The target is a DUF327 domain-containing protein from Eubacteriales, possibly just one domain of it: MKIQGVNSNRMVELKDNRIQTKNDFSDNLMKSYQSATKEELENYIKEIKKKGSRLAATKSYVDVKNYKETIKKYLKTVVEYTYSLNKNLGFWENQYYSTVDTINEKLEELTKEILKEEKETLKISSAIDNIQGLLVDIYK

The starting binder is a nanobody of 113 residues: QVQLVESGGGLVQPGRSLRLSCAASGYTLSNKPIAWYRQAPGKQRELVASIDQFDVTMYADSVKGRFTISRDNGKNTVYLQMNSLKPEDTAVYYCNVIRENYWGQGTQVTVSS

Predicted structure:
Amino acid sequence: MKIQGVNSNRMVELKDNRIQTKNDFSDNLMKSYQSATKEELENYIKEIKKKGSRLAATKSYVDVKNYKETIKKYLKTVVEYTYSLNKNLGFWENQYYSTVDTINEKLEELTKEILKEEKETLKISSAIDNIQGLLVDIYK
Amino acid sequence: QVQLVESGGGLVQPGRSLRLSCAASGYTLSNKPIAWYRQAPGKQRELVASIDQFDVTMYADSVKGRFTISRDNGKNTVYLQMNSLKPEDTAVYYCNVIRENYWGQGTQVTVSS
Repeated sequence: MKIQGVNSNRMVELKDNRIQTKNDFSDNLMKSYQSATKEELENYIKEIKKKGSRLAATKSYVDVKNYKETIKKYLKTVVEYTYSLNKNLGFWENQYYSTVDTINEKLEELTKEILKEEKETLKISSAIDNIQGLLVDIYK
Repeated sequence: QVQLVESGGGLVQPGRSLRLSCAASGYTLSNKPIAWYRQAPGKQRELVASIDQFDVTMYADSVKGRFTISRDNGKNTVYLQMNSLKPEDTAVYYCNVIRENYWGQGTQVTVSS
């Protein structure tokens, strides 16, 4: 199964090209793009952690929606980052989709808990911690 | 009881477009990771495009920029819009829930002059 084999190899080759003057401009653009994408992933992780803490304190549905939206943006960036790193196709089939399934299940559980009249604080905090760990692990 | 039915295939000239549909019965496609696969004669089935539970999409390099996967939860249907078709796109196309075995008969796409 092929998802990104050719682009992945091309990106690695551009990243590793340290001598050719003809490729200096293109190589610098690729390194800048990859560095910016990785920084964006790290910023999303920090933002998700902040929104998770707010959600745990407020226990509001608006904060669940904001939390989910930021997770969606993070996952879009993960897919873009992996394209630039020539990731193994087995990673996509076995790790990404399985982890996204689990994140979605935890988000559904979290949403149900937030909608209850009597909310269990420990269930909310535990779901947020679990989701945070899964988000950190998804791209390693 | 779960059935996925692919439709929209056909014989077309290079450069033309087709839209494939994946309809499910006995199963709700919303909040499921759905993918389109294809298999040409003598080759392994390969992933073409996918859409996850967060509507994040992914495409094989050979179709990126030409194909678009989308979902209509109101119709319990997933689509594959295939633009700028090439002879290399000739295959039987299947949809499936990722990591499940609900394979149907597929729909034949033939791109030939």

The site is mostly helical. One stretch of the target runs from K68 to Y83 and another from E93 to E108, with the loop residues K87 and L89 between them. Both stretches mix hydrophobic side chains with charged ones. The starting nanobody meets them mainly through its CDR2 loop, with help from CDR3.

Numbering is sequential along each chain and follows no antibody scheme. Every structure here, and every call on whether binding rises, falls or holds, is computed rather than measured. Each trial makes one substitution in the parent sequence, meaning the best design so far.

Trial 1. What is the verdict on V56->S?

Result: Highly detrimental to predicted binding. In the parent sequence, V56 of CDR2 rests against the target's L75, K76 and V79. Serine is smaller and polar, so it probably covers this greasy patch poorly. The variant yields no reliable model of the complex, and valine stays.

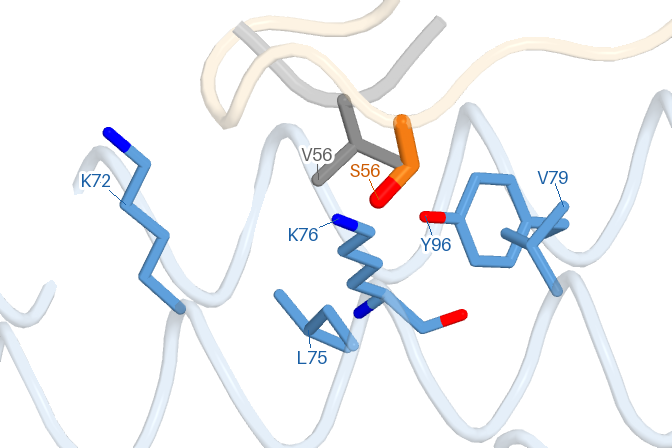
V56->S beside target residues L75, K76 and V79, with the old side chain in gray, the new one in orange and the target's residues in blue. Dashes in these pictures mark polar contacts in a single prediction; the text goes by what most predictions agree on, which may be fewer bonds.

Trial 2. Will the target be bound less tightly after R99->V?

Result: Yes, much less tightly, the prediction says. R99 in CDR3 touches the target's S98 and forms a salt bridge with D101. Valine keeps neither contact, settling against target Y97 as the binder shifts. Its short, branched side chain may fit poorly here, though this trial cannot separate shape from charge. The substitution is dropped.

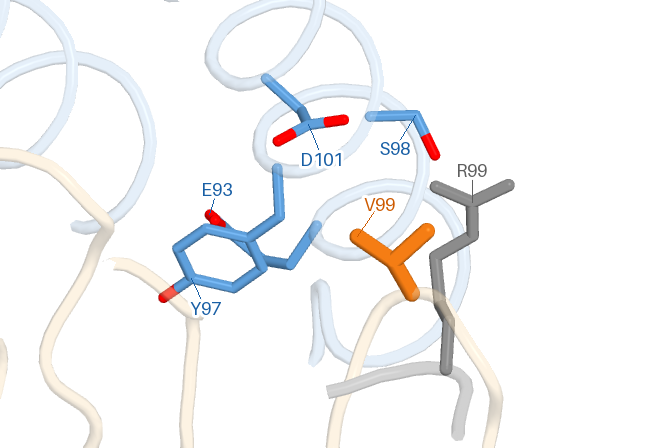
R99->V near target residues Y97, S98 and D101.

Trial 3. Does F54->L make the nanobody less effective at binding?

Result: No, it is predicted to be more effective. F54 in CDR2 lies against the target's L75, V100, I103, N104 and L107, and leucine keeps V100, N104 and L107. The binder repositions, and its Q53 gains a hydrogen bond to the backbone of target Y97, while some contacts go, including the bond from binder S50 to Y97. A smaller hydrophobic residue may let the loop seat better. L54 joins the parent sequence.

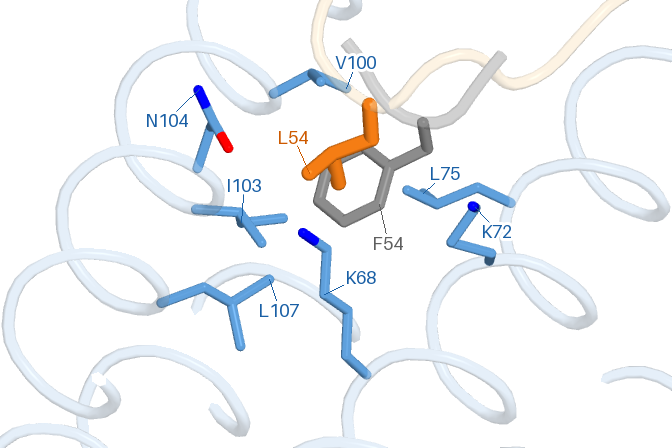
F54->L among target residues L75, V100, I103, N104 and L107.

Trial 4. My budget only covers variants that improve binding. Does D52->Y qualify?

Result: It doesn't; predicted binding falls sharply. D52 in CDR2 hydrogen-bonds to the target's Y96 and leans on Y97. Tyrosine meets target V79 instead, and the binder moves, breaking its L54 contact with V100 and its T57 hydrogen bond to K76. The ring is probably too bulky for this spot.

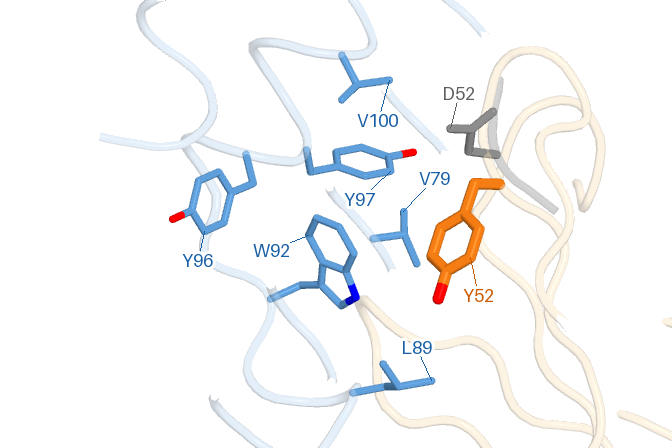
D52->Y with target residues V79, Y96, Y97 and V100.

Trial 5. What consequence does D52->M have for binding?

Result: Computed binding becomes far weaker. Methionine is more flexible than tyrosine, but it is longer than aspartate and a poor hydrogen-bond partner for the target's Y96. Either difference could matter; with no dependable placement of the binder, there are no new contacts to inspect. D52 remains.

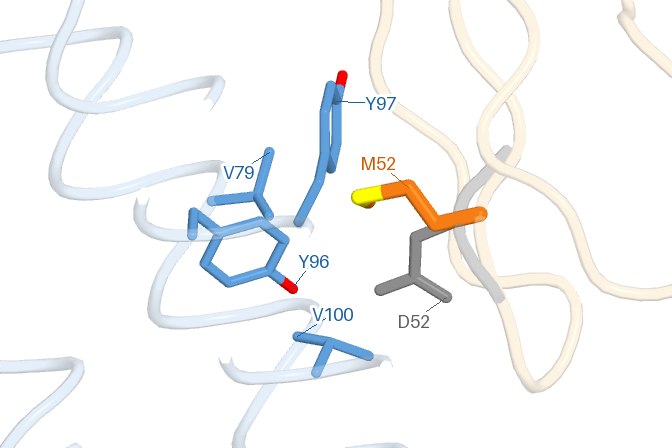
D52->M next to target residues Y96, Y97 and V100.

Trial 6. How is M58->L judged?

Result: Beneficial, by prediction. M58 in CDR2 sits against the target's V79 and Y83, whereas leucine contacts E80 and Y83. Leucine is similarly hydrophobic but less flexible, so it may be easier to fix in place beside the tyrosine ring. The small change in contacts does not itself explain the gain. L58 is carried forward alongside L54.

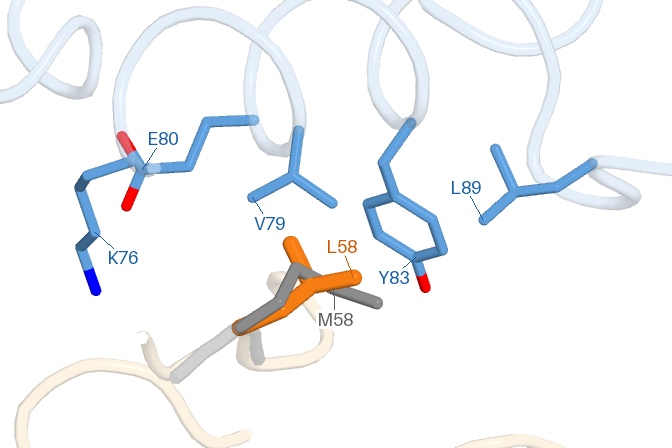
M58->L beside target residues V79, E80 and Y83.

Trial 7. Will V56->E loosen the binder's hold on the target?

Result: Yes, the modelled hold is much looser. V56 now touches the target's K72, L75 and K76, and glutamate retains only K72. The binder shifts, picking up contacts with target L89 but losing those its D52 makes with Y96 and Y97. An acid looks attractive beside lysines, but their side chains are largely hydrocarbon, and that may be the part this position faces.

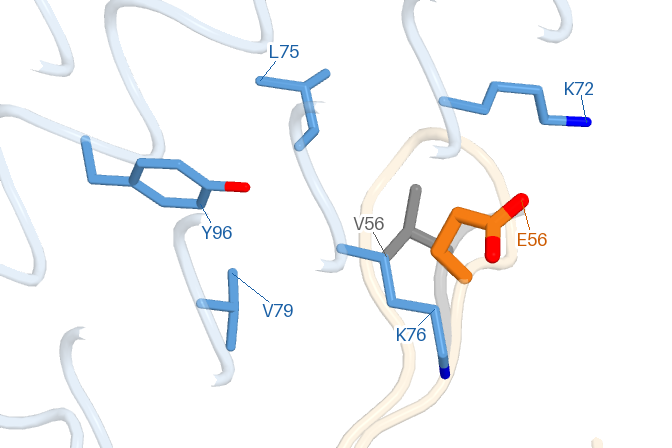
V56->E near target residues K72, L75 and K76.

Trial 8. Does V56->T render the binder less effective?

Result: Yes, far less effective in the prediction. Threonine has nearly the shape of valine, with a hydroxyl in place of one methyl group. It keeps the target's K76 but loses K72 and L75. Taken with serine and glutamate, this close comparison suggests that position 56 needs a nonpolar surface. The parent sequence keeps V56.

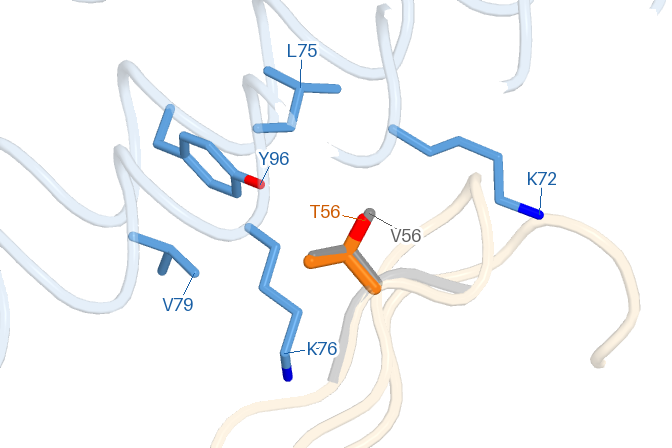
V56->T alongside target residues K72, L75 and K76.

Trial 9. If only improved binders make the budget, does L54->H get in?

Result: It doesn't; expected binding drops steeply. L54 nestles against the target's V100, N104 and L107, while the histidine variant cannot be placed with confidence. A polar ring is plausibly a poor match for this largely hydrophobic patch, since burying its nitrogens without partners costs energy.

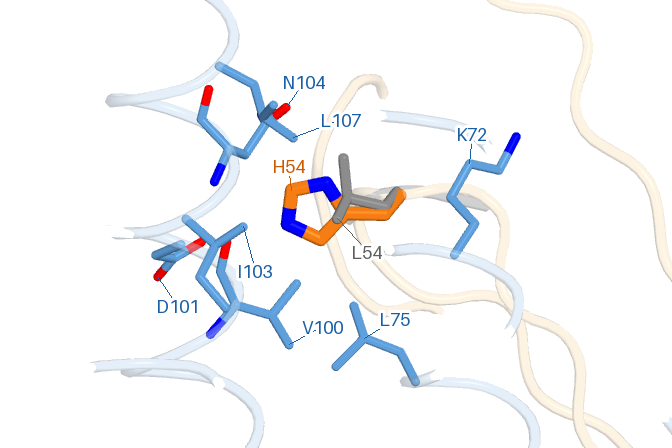
L54->H laid onto the earlier design's pose, near target residues V100, N104 and L107.

Trial 10. What does R99->L do to binding?

Result: Predicted binding becomes stronger. In the current parent sequence, R99 touches the target's N94 and Y97, hydrogen-bonds to S98 and pairs with D101. Leucine gives up the polar bonds but still lies against N94, Y97 and S98. As the binder adjusts, its Y37 and S50 gain hydrogen bonds to target E93 and Y97, while its D52 and Q53 lose theirs to Y96 and D101.

The salt bridge therefore looks dispensable. Leucine may span a surface that valine is too short to cover, although the valine trial uses an earlier parent sequence. L99 is kept, with L54 and L58.

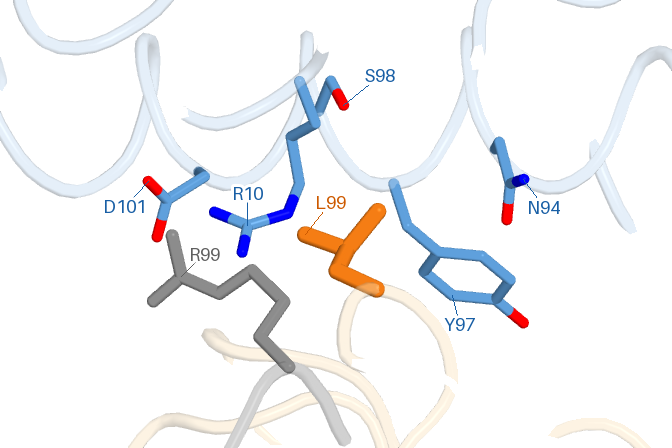
R99->L among target residues N94, Y97, S98 and D101.

Trial 11. What is the verdict on N31->R?

Result: Neutral, with computed binding about the same. N31 in CDR1 only grazes the target's N104 and E108. Arginine forms a salt bridge with E108, while binder Q53 loses contact with N104. These changes may cancel, or a salt bridge at the watery edge of the interface may be worth little. The substitution is not carried forward.

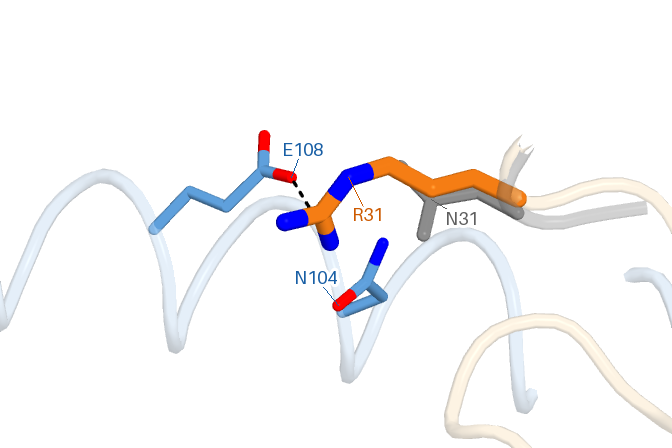
N31->R with target residues N104 and E108.

Trial 12. Will the target be held less tightly after D52->P?

Result: Yes, far less tightly, as modelled. D52 now rests against the target's Y97 and V100, and the proline variant gives no trustworthy complex. Aspartate's bond to target Y96 is already absent from this parent sequence, so losing it cannot be the cause. Proline's constrained backbone may distort CDR2, and the three replacements together suggest that aspartate's compact, polar form suits this loop.

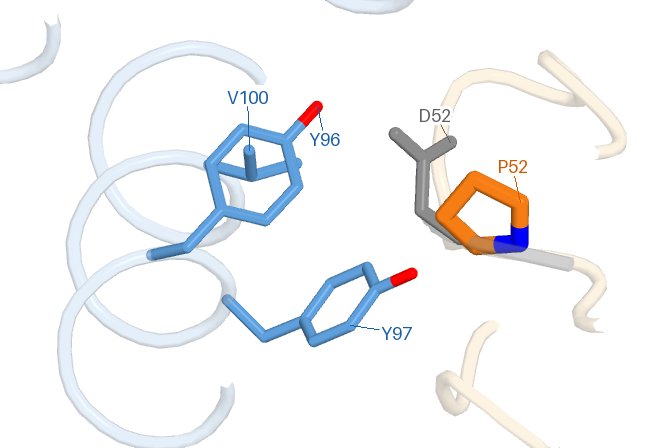
D52->P beside target residues Y96, Y97 and V100.

Trial 13. Is the nanobody a less effective binder with L54->R?

Result: Yes, it is expected to be much less effective. L54 contacts the target's V100, N104 and L107, and its backbone hydrogen-bonds to K72. With arginine, no convincing arrangement emerges. The likely trouble is a long, positively charged side chain entering a hydrophobic patch bordered by lysines.

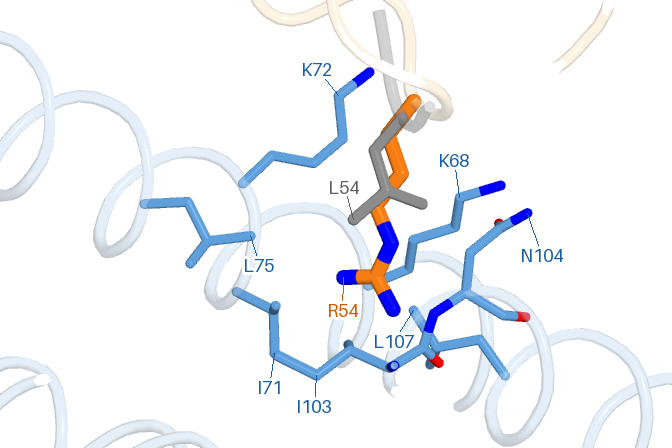
L54->R laid onto the earlier design's pose, with target residues K68, K72, N104 and L107.

Trial 14. I can only pay for variants that bind better. Does L54->S qualify?

Result: It doesn't; computed binding goes down a long way. Serine is unlikely to crowd anything, but it offers little to replace leucine's contact with the target's V100 and L107, and the binder's position becomes uncertain. Polar residues of very different sizes all fare badly here, which points to hydrophobic character as the requirement. L54 stays.

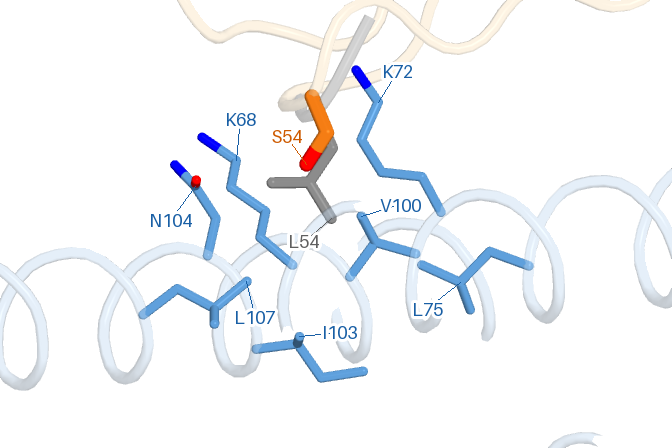
L54->S laid onto the earlier design's pose, beside target residues V100, N104 and L107.

Trial 15. How does P33->K affect binding?

Result: Binding is predicted to become much weaker. P33 in CDR1 sits against the target's Y97. Lysine keeps that contact and adds a salt bridge to E93. However, binder Y37 and S50 lose their hydrogen bonds to E93 and Y97, and binder D52 parts from V100. The new charge pair seems to come at the expense of a more useful network, and proline is retained.

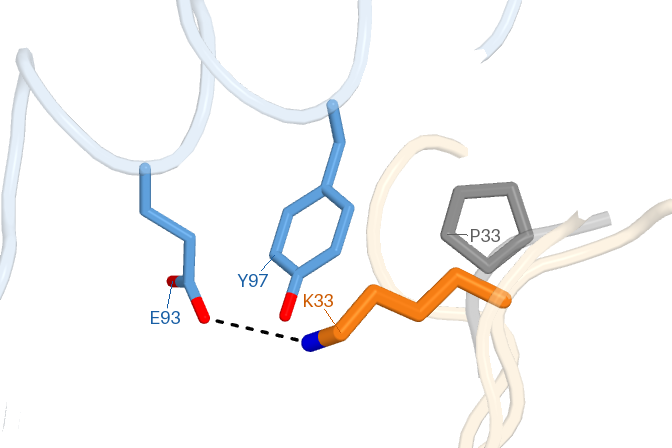
P33->K near target residues E93 and Y97.

Trial 16. What is the call on Y59->F?

Result: Neutral, with little change in predicted binding. Y59 in CDR2 only brushes the target's Y83, and phenylalanine does the same, although the binder shifts. The tyrosine hydroxyl apparently contributes little. The parent sequence is unchanged.

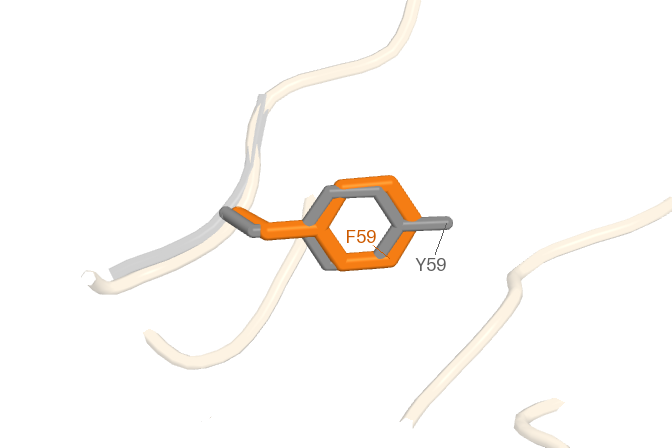
Y59->F in close-up, with no target residue near enough to be drawn.

Trial 17. Will Q53->R leave the target less tightly bound?

Result: Yes, much less tightly by computation. Q53 in CDR2 hydrogen-bonds to the backbone of the target's Y97 and fits against V100, D101 and N104. Arginine could in principle pair with D101, but no reliable bound structure is found. Its extra length may prevent the close fit that glutamine makes, and Q53 remains.

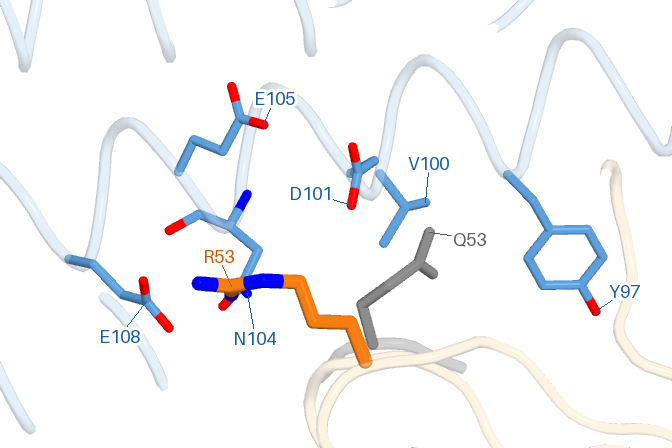
Q53->R laid onto the earlier design's pose, near target residues Y97, V100, D101 and N104.

The best design overall is F54->L + M58->L + R99->L. It is predicted to bind far better than the starting nanobody, and its interface is modelled with confidence.

Its sequence is: QVQLVESGGGLVQPGRSLRLSCAASGYTLSNKPIAWYRQAPGKQRELVASIDQLDVTLYADSVKGRFTISRDNGKNTVYLQMNSLKPEDTAVYYCNVILENYWGQGTQVTVSS

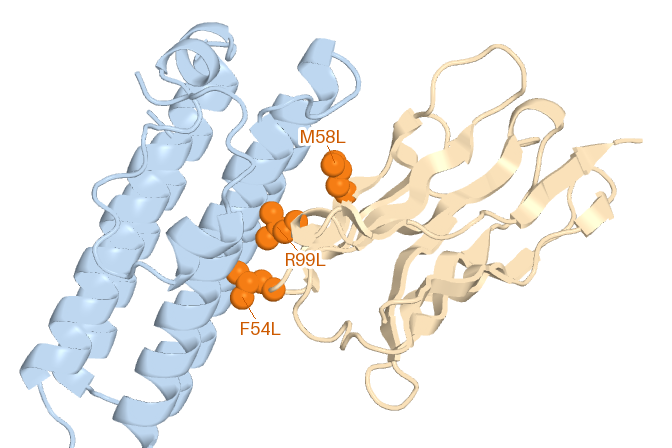
The whole final complex, with the target in pale blue, the binder in pale orange and the side chains changed by F54->L + M58->L + R99->L as orange spheres.

For this target, the predictions favor an interface carried by CDR2, with aliphatic side chains against the helices. That means leucine at binder position 54 for the target's V100, N104 and L107, valine at 56 against K72 and K76, and leucine at 58 among V79, E80, Y83 and L89. In CDR3, they favor leucine at 99, which reaches across the target's N94, Y97 and S98.

Around target Y97, they favor keeping the binder's P33, compact D52 and hydrogen-bonding Q53. The final model also has hydrogen bonds from binder Y37, S50 and T57 to target E93, Y97 and K76, and salt bridges from binder D61 and K64 to target K87 and E80, though no trial tests those binder positions directly.

The substitutions to avoid, on these predictions, are polar or charged residues at 54 and 56, larger residues or proline at 52, and valine at 99. Placing a positive charge near a target acid brings no predicted gain at 31 and a large loss at 33 and 53. The modelled site responds best to well-sized hydrophobic side chains around a closely fitting polar center.